Biochemist: The target is a cyclic nucleotide-binding domain protein: MPIPPVPVFQGITEQEWAQMAAACPMSRRLYEKGQTIFRQGDPAREMGVVLSGAVHIESVDLWGHRTLLSRVGPGQVFGETYALTGGPLLVDAVAAEDCEILAIRLGALLGENHAGASWQGKLLRNLVSIFAGKNRALSHRIFCTSPKTIRGRLVTYLSAQALEQGSSSFSIPFDRQQLADYLGVDRSALSKELGRMRDEGLLETRKNHFLLHRLGEGDS

The starting design is a 66-residue minibinder: SYEPLTFEELLEKVKEVRENAEGKTKEEVAEEVNSLIIQFVLTFLDYGIGTKKQLREAILHLDPYQ

Co-folded model of the target and the binder:
């Protein structure tokens, strides 16, 4: 199996890849849209790497209600922290579309019987970079959802985007439903608030594009 | 772009985060704890400070919140 061109394997040589495969079998698995990959309540043994397609991370309450927590796309990983800690899965991982997943017994690869192997250090550094990115994304979402009002959350998010992108005219990586989910607000209420902000001359928007005029003048 | 963190400092700071968790969401606590663990792991990798046993122990305490 050739080395997948994904961030978790960055810098791994073909020789190191062969050593990893000998240390712990890795398996490619195909899932059809809707199939469960990891089931809430099961003991975690494996991390998944999305080779193609996408995976939804969902929580299921006692009444069967499902909440979408995240979407995992090609090159990204899921289940990694559960695989390291060994605790029961608190989420389902479900194929959002037809997908190919590389399943990896991460605890086996990072075990003490491989201590000192050059690939183990590389793998750990790649995982830390991935953890840091996910943790930064969580911090950003916490920041954007700290305001109590929809407008406050919108101003916080859009101001941060303008600063990060260096322009008052920019696109965001979300459609309206995704933005509502990210900010933890109702989609119809979000659309109404954007309409009010546009009518007040604070911004212009179309699809996922925004042009900001006076975001600092409203409530936070 | 980070201050090195020893394993002893990690344990102290995680304890502080948990003791000051009143009024914080699970997400906020998880973010703070995991940031400290990440900082320790980078300290080990970049500065050689800490032991492999401490590294494994720190990783096992990652909050799996996601």
């Amino acid at each position: 199996m050739p080395i997948p061109p994904v961030p978790v394997f960055q810098g791994i040589t073909e020789q190191e890849w062969a050593q990893m495969a000998a240390a712990c079998p890795m398996s490619r698995r195909l899932y059809e849209k809707g199939q469960t990959i990891f089931r809430q309540g099961d003991p975690a043994r494996e991390m998944g790497v999305v080779l193609s397609g996408a995976v939804h991370i969902e929580s299921v309450d006692l009444w069967g209600h499902r909440t979408l927590l995240s979407r995992v796309g090609p090159g990204q990983v899921f289940g990694e922290t559960y695989a390291l800690t060994g605790g029961p899965l608190l989420v389902d991982a479900v194929a959002a579309e037809d997908c190919e997943i590389l399943a990896i017994r991460l605890g086996a690869l990072l075990g003490e019987n491989h201590a000192g192997a050059s690939w183990q250090g590389k793998l750990l550094r790649n995982l830390v970079s991935i953890f840091a990115g996910k943790n930064r994304a969580l911090s950003h979402r916490i920041f954007c959802t700290s305001p109590k009002t929809i407008r406050g959350r919108l101003v916080t998010y859009l101001s941060a985007q303008a600063l990060e992108q260096g322009s008052s005219s920019f696109s965001i990586p979300f459609d309206r439903q995704q933005l509502a989910d990210y900010l933890g607000v109702d989609r119809s209420a979000l659309s109404k608030e954007l309409g009010r902000m546009r009518d007040e001359g604070l911004l212009e928007t179309r699809k996922n594009h925004f042009l900001l005029h006076r975001l600092g003048e409203g409530d936070s | 772009s980070y201050e090195p963190l020893t394993f002893e400092e990690l344990l102290e700071k995680v304890k502080e985060v948990r003791e000051n968790a009143e009024g914080k969401t699970k997400e906020e606590v998880a973010e703070e704890v995991n940031s400290l663990i990440i900082q320790f792991v980078l300290t080990f990798l970049d500065y050689g400070i800490g032991t492999k046993k401490q590294l494994r122990e720190a990783i096992l305490h990652l909050d799996p919140y996601q």

What does the site look like?

Structural biologist: It is mostly helical. One stretch of the target presents L124, R125, V128, F131, N135, L138 and I142, with T81, Y82, T85 and L110 nearby. All structures and binding outcomes here are computational estimates, and none has been measured.

Biochemist: Take L55Y, in the binder's third helix. Is it better, worse or a tie?

Structural biologist: The starting design has no reliable placement on the target, so L55 has no assignable partners. The mutant is predicted to be worse. Its placement is also uncertain, so contacts cannot explain the result.

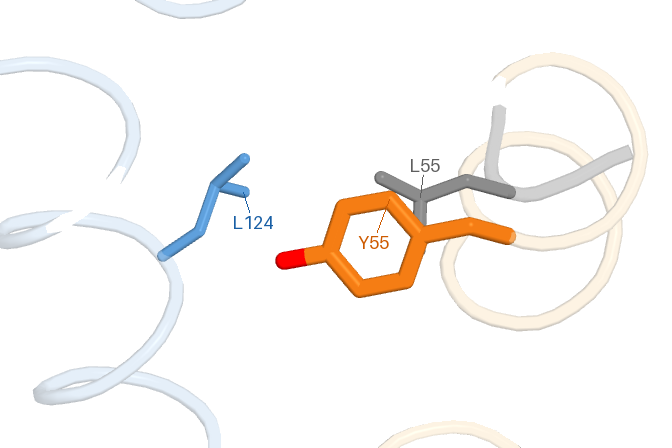
L55Y near target L124, with the old side chain gray, the new one orange and target residues blue. Each close-up shows one of several predicted models, with close polar atoms joined by dashes; the text goes by what most predictions agree on, which may be fewer bonds.

Biochemist: Does D46E/I59G, in helices 2 and 3, sacrifice binding strength?

Structural biologist: Neither original residue has dependable contacts. Yes, predicted strength falls, and the pose stays unresolved. Glycine may destabilize helix 3, but I cannot separate that from lengthening the acid.

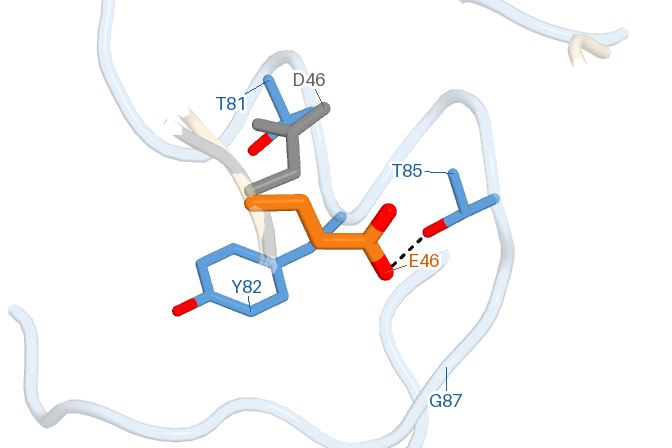
D46E, with the old binder overlaid on the new pose, beside target T81, Y82, T85 and G87.

Biochemist: What is the impact of I38T, in helix 2?

Structural biologist: I38's partners in the starting design are likewise unknown. Predicted binding decreases. Threonine offers less hydrophobic surface, though without a trustworthy pose that explanation is a guess. The start remains the incumbent.

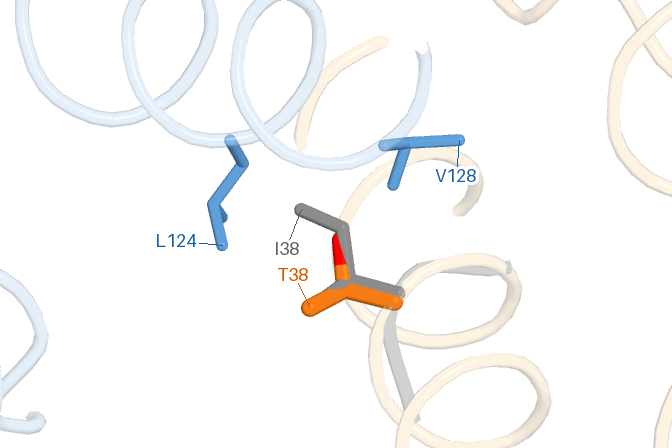
I38T, with the old binder overlaid on the new pose, beside target L124 and V128.

Biochemist: Would E31F/V41A, at two helix 2 positions with no established contacts, strengthen the grip?

Structural biologist: Yes, the predicted grip is far stronger, and this becomes the incumbent. F31 lies against target N135, L138, S139 and I142, while A41 meets V128. An aromatic ring plausibly suits that partly hydrophobic patch better than a carboxylate, although either mutation could drive the gain.

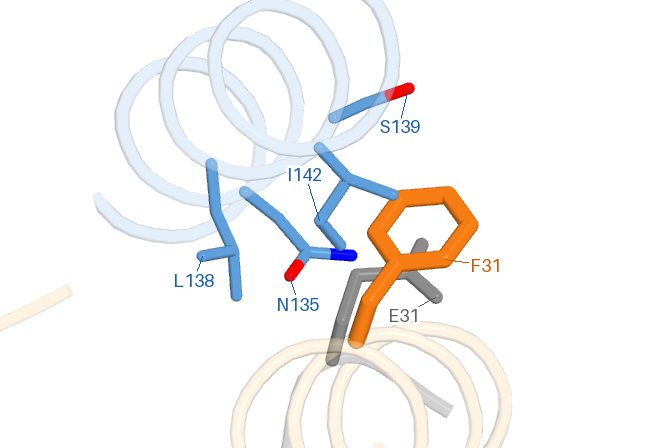
E31F beside target N135, L138, S139 and I142.

Biochemist: In helix 2, L42 touches target V128, while the binder's loop residue Y65 has no consistent partner. Does L42I/Y65I improve binding?

Structural biologist: No, the prediction is roughly neutral, so the incumbent stays. I42 loses steady contact, while I65 reaches target L138. The loss and gain may offset each other.

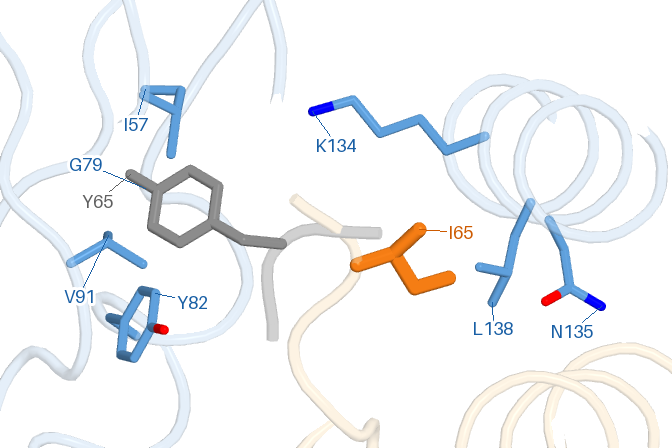
Y65I among target residues including Y82, V91 and L138.

Biochemist: E27, in helix 2, rests against target L138 and I142. Does E27D cost us anything?

Structural biologist: There is no cost; predicted binding holds. The shorter acid reaches both residues, suggesting that its exact length matters little. We keep the incumbent.

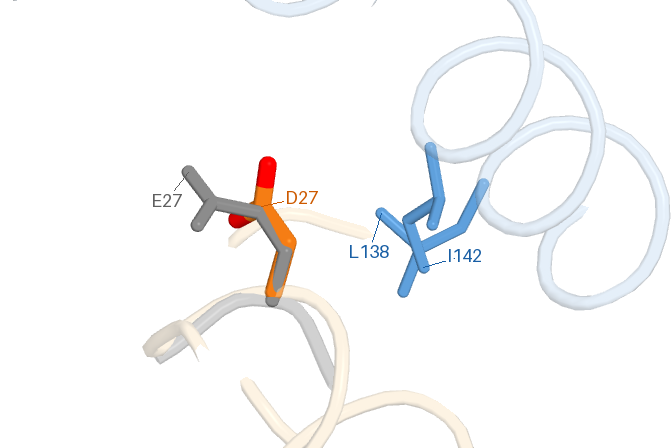
E27D beside target L138 and I142.

Biochemist: Along helix 2, E27 touches that same pair, A30 grazes target N135 and L138, and A41 meets V128. Is E27A/A30R/A41F better, worse or a tie?

Structural biologist: Better, by prediction, and all three carry forward. A27 keeps target I142, R30 leans on L138, and F41 spans L124 and V128. Binder N34 and the F31 backbone gain hydrogen bonds to target N135, although those to R125 and A115 from binder L45 and K52 disappear. Fuller packing may help, but no single mutation can take the credit.

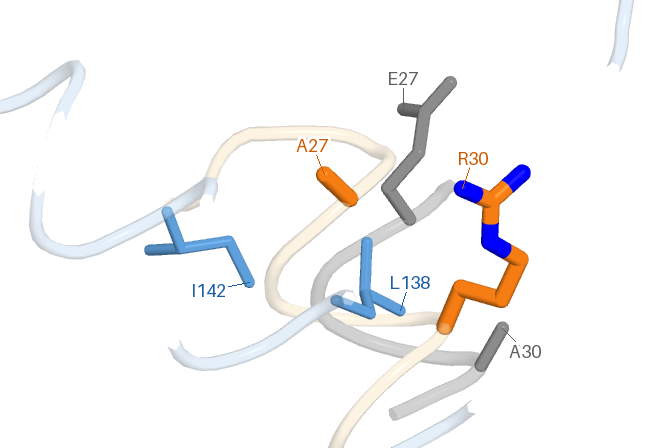
E27A/A30R beside target L138 and I142.

Biochemist: I37, also in helix 2, makes no sustained target contact. Does I37V sacrifice strength?

Structural biologist: No, predicted strength improves, giving a new incumbent. V37 has no steady partner either, so direct contact does not explain it. Elsewhere, binder F41, R56 and L62 gain packing against target F131, T85 and T81 respectively, while binder F44 eases off L124. The smaller side chain may let the helices settle differently.

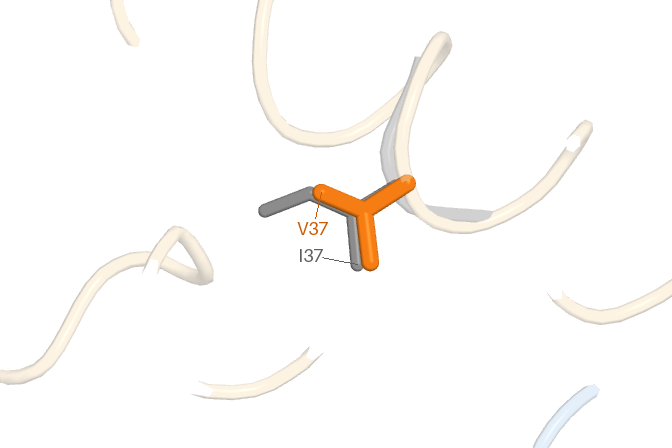
I37V, with no target residue close enough to draw.

Biochemist: Binder F41 now covers target L124, V128 and F131. What impact does F41Y have?

Structural biologist: Computed binding strength decreases, so F41 stays. Tyrosine keeps L124 and V128 but loses F131, and helix 3 contacts rearrange. Its hydroxyl is probably unwelcome in this nonpolar patch, where shedding water brings little compensation.

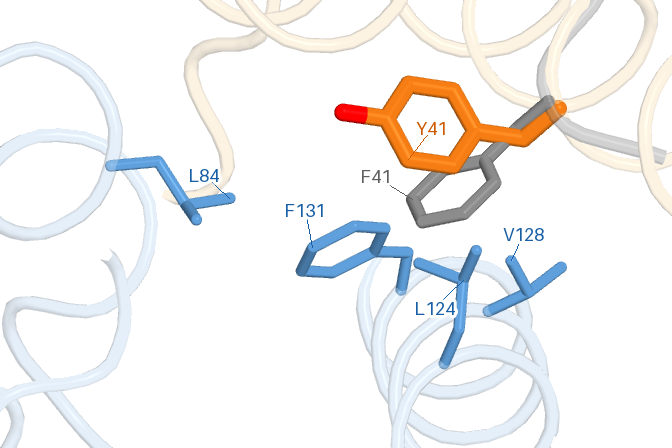
F41Y beside target L84, L124, V128 and F131.

Biochemist: Consider I38V/L42Y/K52E. I38 contacts target F131, A132 and N135, and L42 contacts V128. In helix 3, K52 touches target L110 and hydrogen-bonds to the H114 backbone. Would this strengthen the grip?

Structural biologist: No, the modelled grip is far weaker. V38 loses N135, Y42 still meets V128, and E52 touches only target A115. Two hydrogen bonds to N135 also vanish. Glutamate cannot replace lysine as a hydrogen-bond donor, which may contribute, but the three effects are entangled.

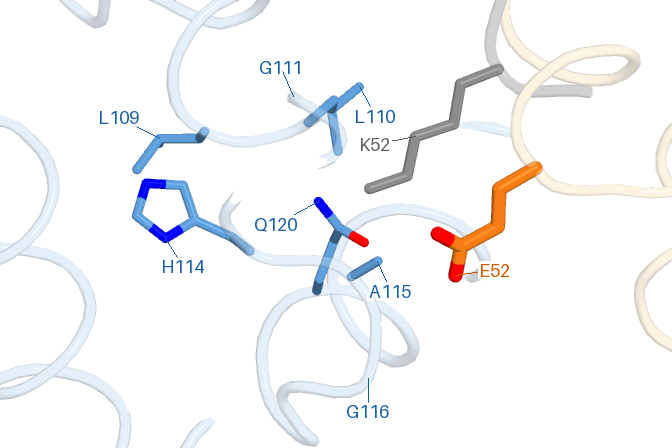
K52E among target residues including L110, H114 and A115.

Biochemist: Binder F31 covers target N135, L138, S139 and I142, with a backbone hydrogen bond to N135. Farther along helix 2, D46 forms a salt bridge with target R125. Does F31L/D46N improve binding?

Structural biologist: No, it makes predicted binding much worse. L31 keeps the same neighbors but loses the backbone bond, and N46 holds R125 through a hydrogen bond without the charge pairing. Losing the ring, the charge or both could be responsible.

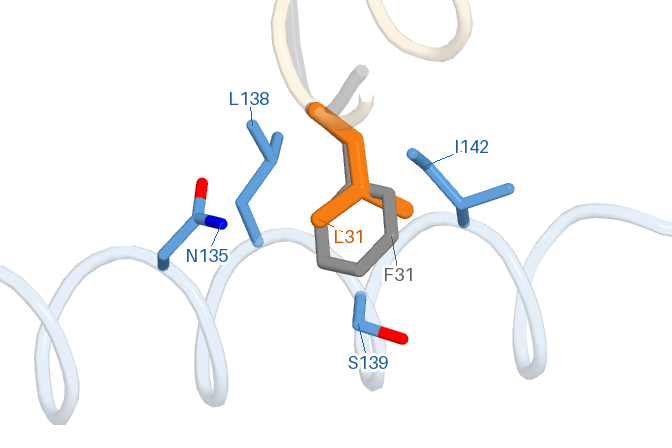
F31L beside target N135, L138, S139 and I142.

Biochemist: D46 has that salt bridge. In helix 3, R56 and L60 both touch target T85, and R56 also contacts L110 and hydrogen-bonds to its backbone. Does D46W/R56F/L60N cost us anything?

Structural biologist: Yes, a great deal of predicted binding is lost. The binder can no longer be placed reliably, so I cannot name new contacts. Disrupting polar anchors on two helices while making L60 polar may be too much at once.

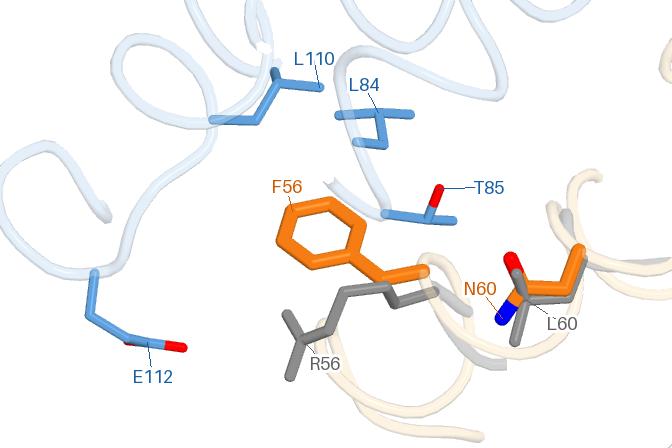
R56F/L60N beside target L84, T85, L110 and E112.

Biochemist: The incumbent's L42 sits against target V128. Would you call L42V better, worse or a tie?

Structural biologist: Worse, in the prediction. Valine only brushes V128, and binder R56 loses its packing against T85. Shorter reach or poorer helix propensity could matter. Isoleucine also gives up V128 yet ties when paired with Y65I, so that contact may not be the whole explanation.

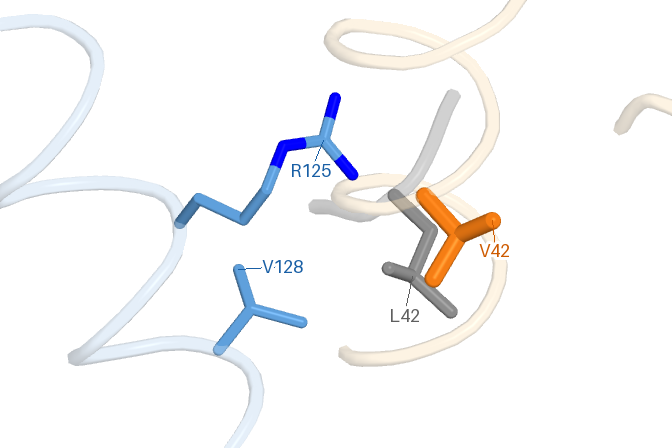
L42V beside target R125 and V128.

Biochemist: Binder R56 lies against target T85 and L110, bonding to the latter's backbone. Does R56Q sacrifice strength?

Structural biologist: No, predicted strength is preserved, and the incumbent stays. Q56 still touches L110 and hydrogen-bonds to the target's L84 backbone instead, while binder P64 loses its contacts with Y82 and L90. A neutral donor can apparently stand in for arginine here.

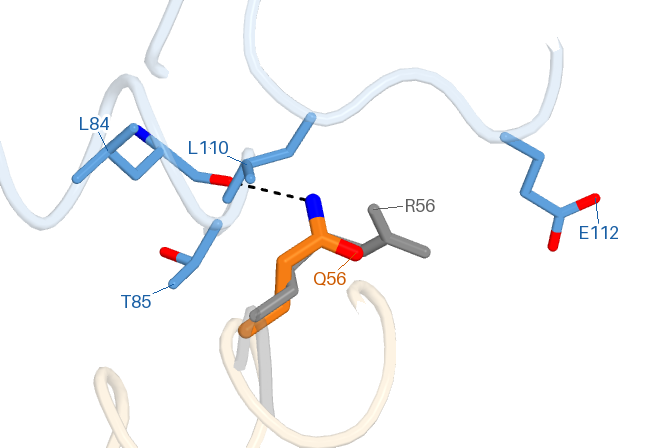
R56Q beside target L84, T85, L110 and E112.

Biochemist: F44, in helix 2, only skims target L124. What is the impact of F44I?

Structural biologist: Predicted binding strength drops sharply. I44 has no stable target contact, and binder F41, K52 and R56 lose packing against target L124, L110 and T85 respectively. The ring's own contact hardly explains this, so I suspect it supports the binder's shape.

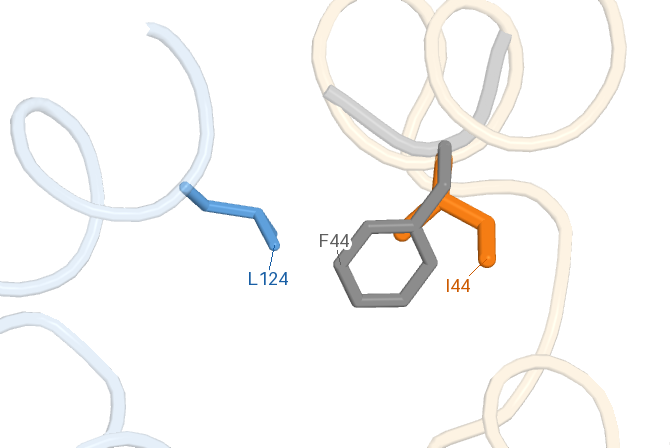
F44I beside target L124.

Biochemist: Its neighbor L45 nestles against target L124, R125 and V128. Would L45F strengthen the grip?

Structural biologist: No, the predicted grip weakens greatly. F45 retains those partners, but binder F41 loses L124, L42 loses V128, and R56 loses T85. Binder Y65 picks up target I57 and Y82, evidently without compensating. The bulkier ring may wedge its neighbors away from the surface.

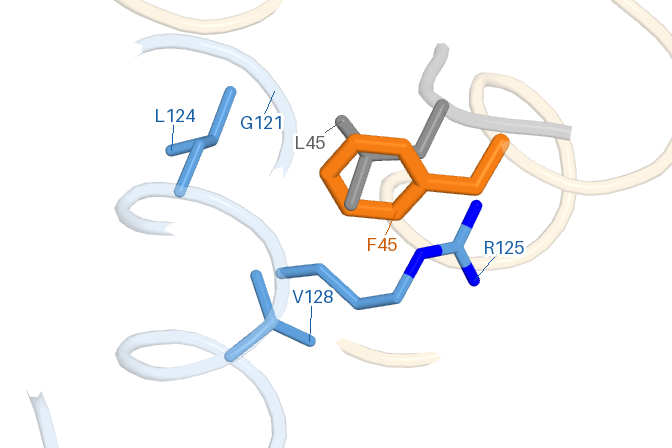
L45F beside target G121, L124, R125 and V128.

Biochemist: Which design ranks best overall?

Structural biologist: The incumbent carrying E27A/A30R/E31F/I37V/V41F relative to the start. It has a confidently modelled interface and far better predicted binding. Its sequence is: SYEPLTFEELLEKVKEVRENAEGKTKAEVRFEVNSLVIQFFLTFLDYGIGTKKQLREAILHLDPYQ

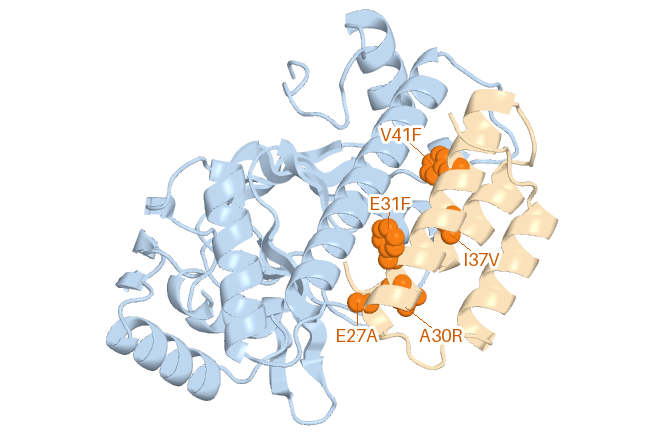
The whole final complex, with the target pale blue, the binder pale orange and side chains that differ from the start as orange spheres.

Biochemist: So what does this target want from a binder?

Structural biologist: The predictions favor a hydrophobic face on helix 2: F31 against target L138 and I142, I38 against F131 and A132, and F41, L42 and L45 around V128. Polar contacts accompany it, with binder N34, S35 and the F31 backbone bonding to target N135, and acidic D46 pairing with R125. The case for F31 and D46 rests on combined mutations.

On helix 3, the favored design uses the donors K52 and R56 to reach the target's backbone, with glutamine tolerated at 56, while I59 and L60 cover target T85. Away from close contact, the predictions prefer valine at 37 and phenylalanine at 44, each over isoleucine. They disfavor a ring hydroxyl at 41, shortening to valine at 42 and enlarging to phenylalanine at 45. They also suggest caution about removing the charge at 46 or reversing it at 52, though neither change is isolated.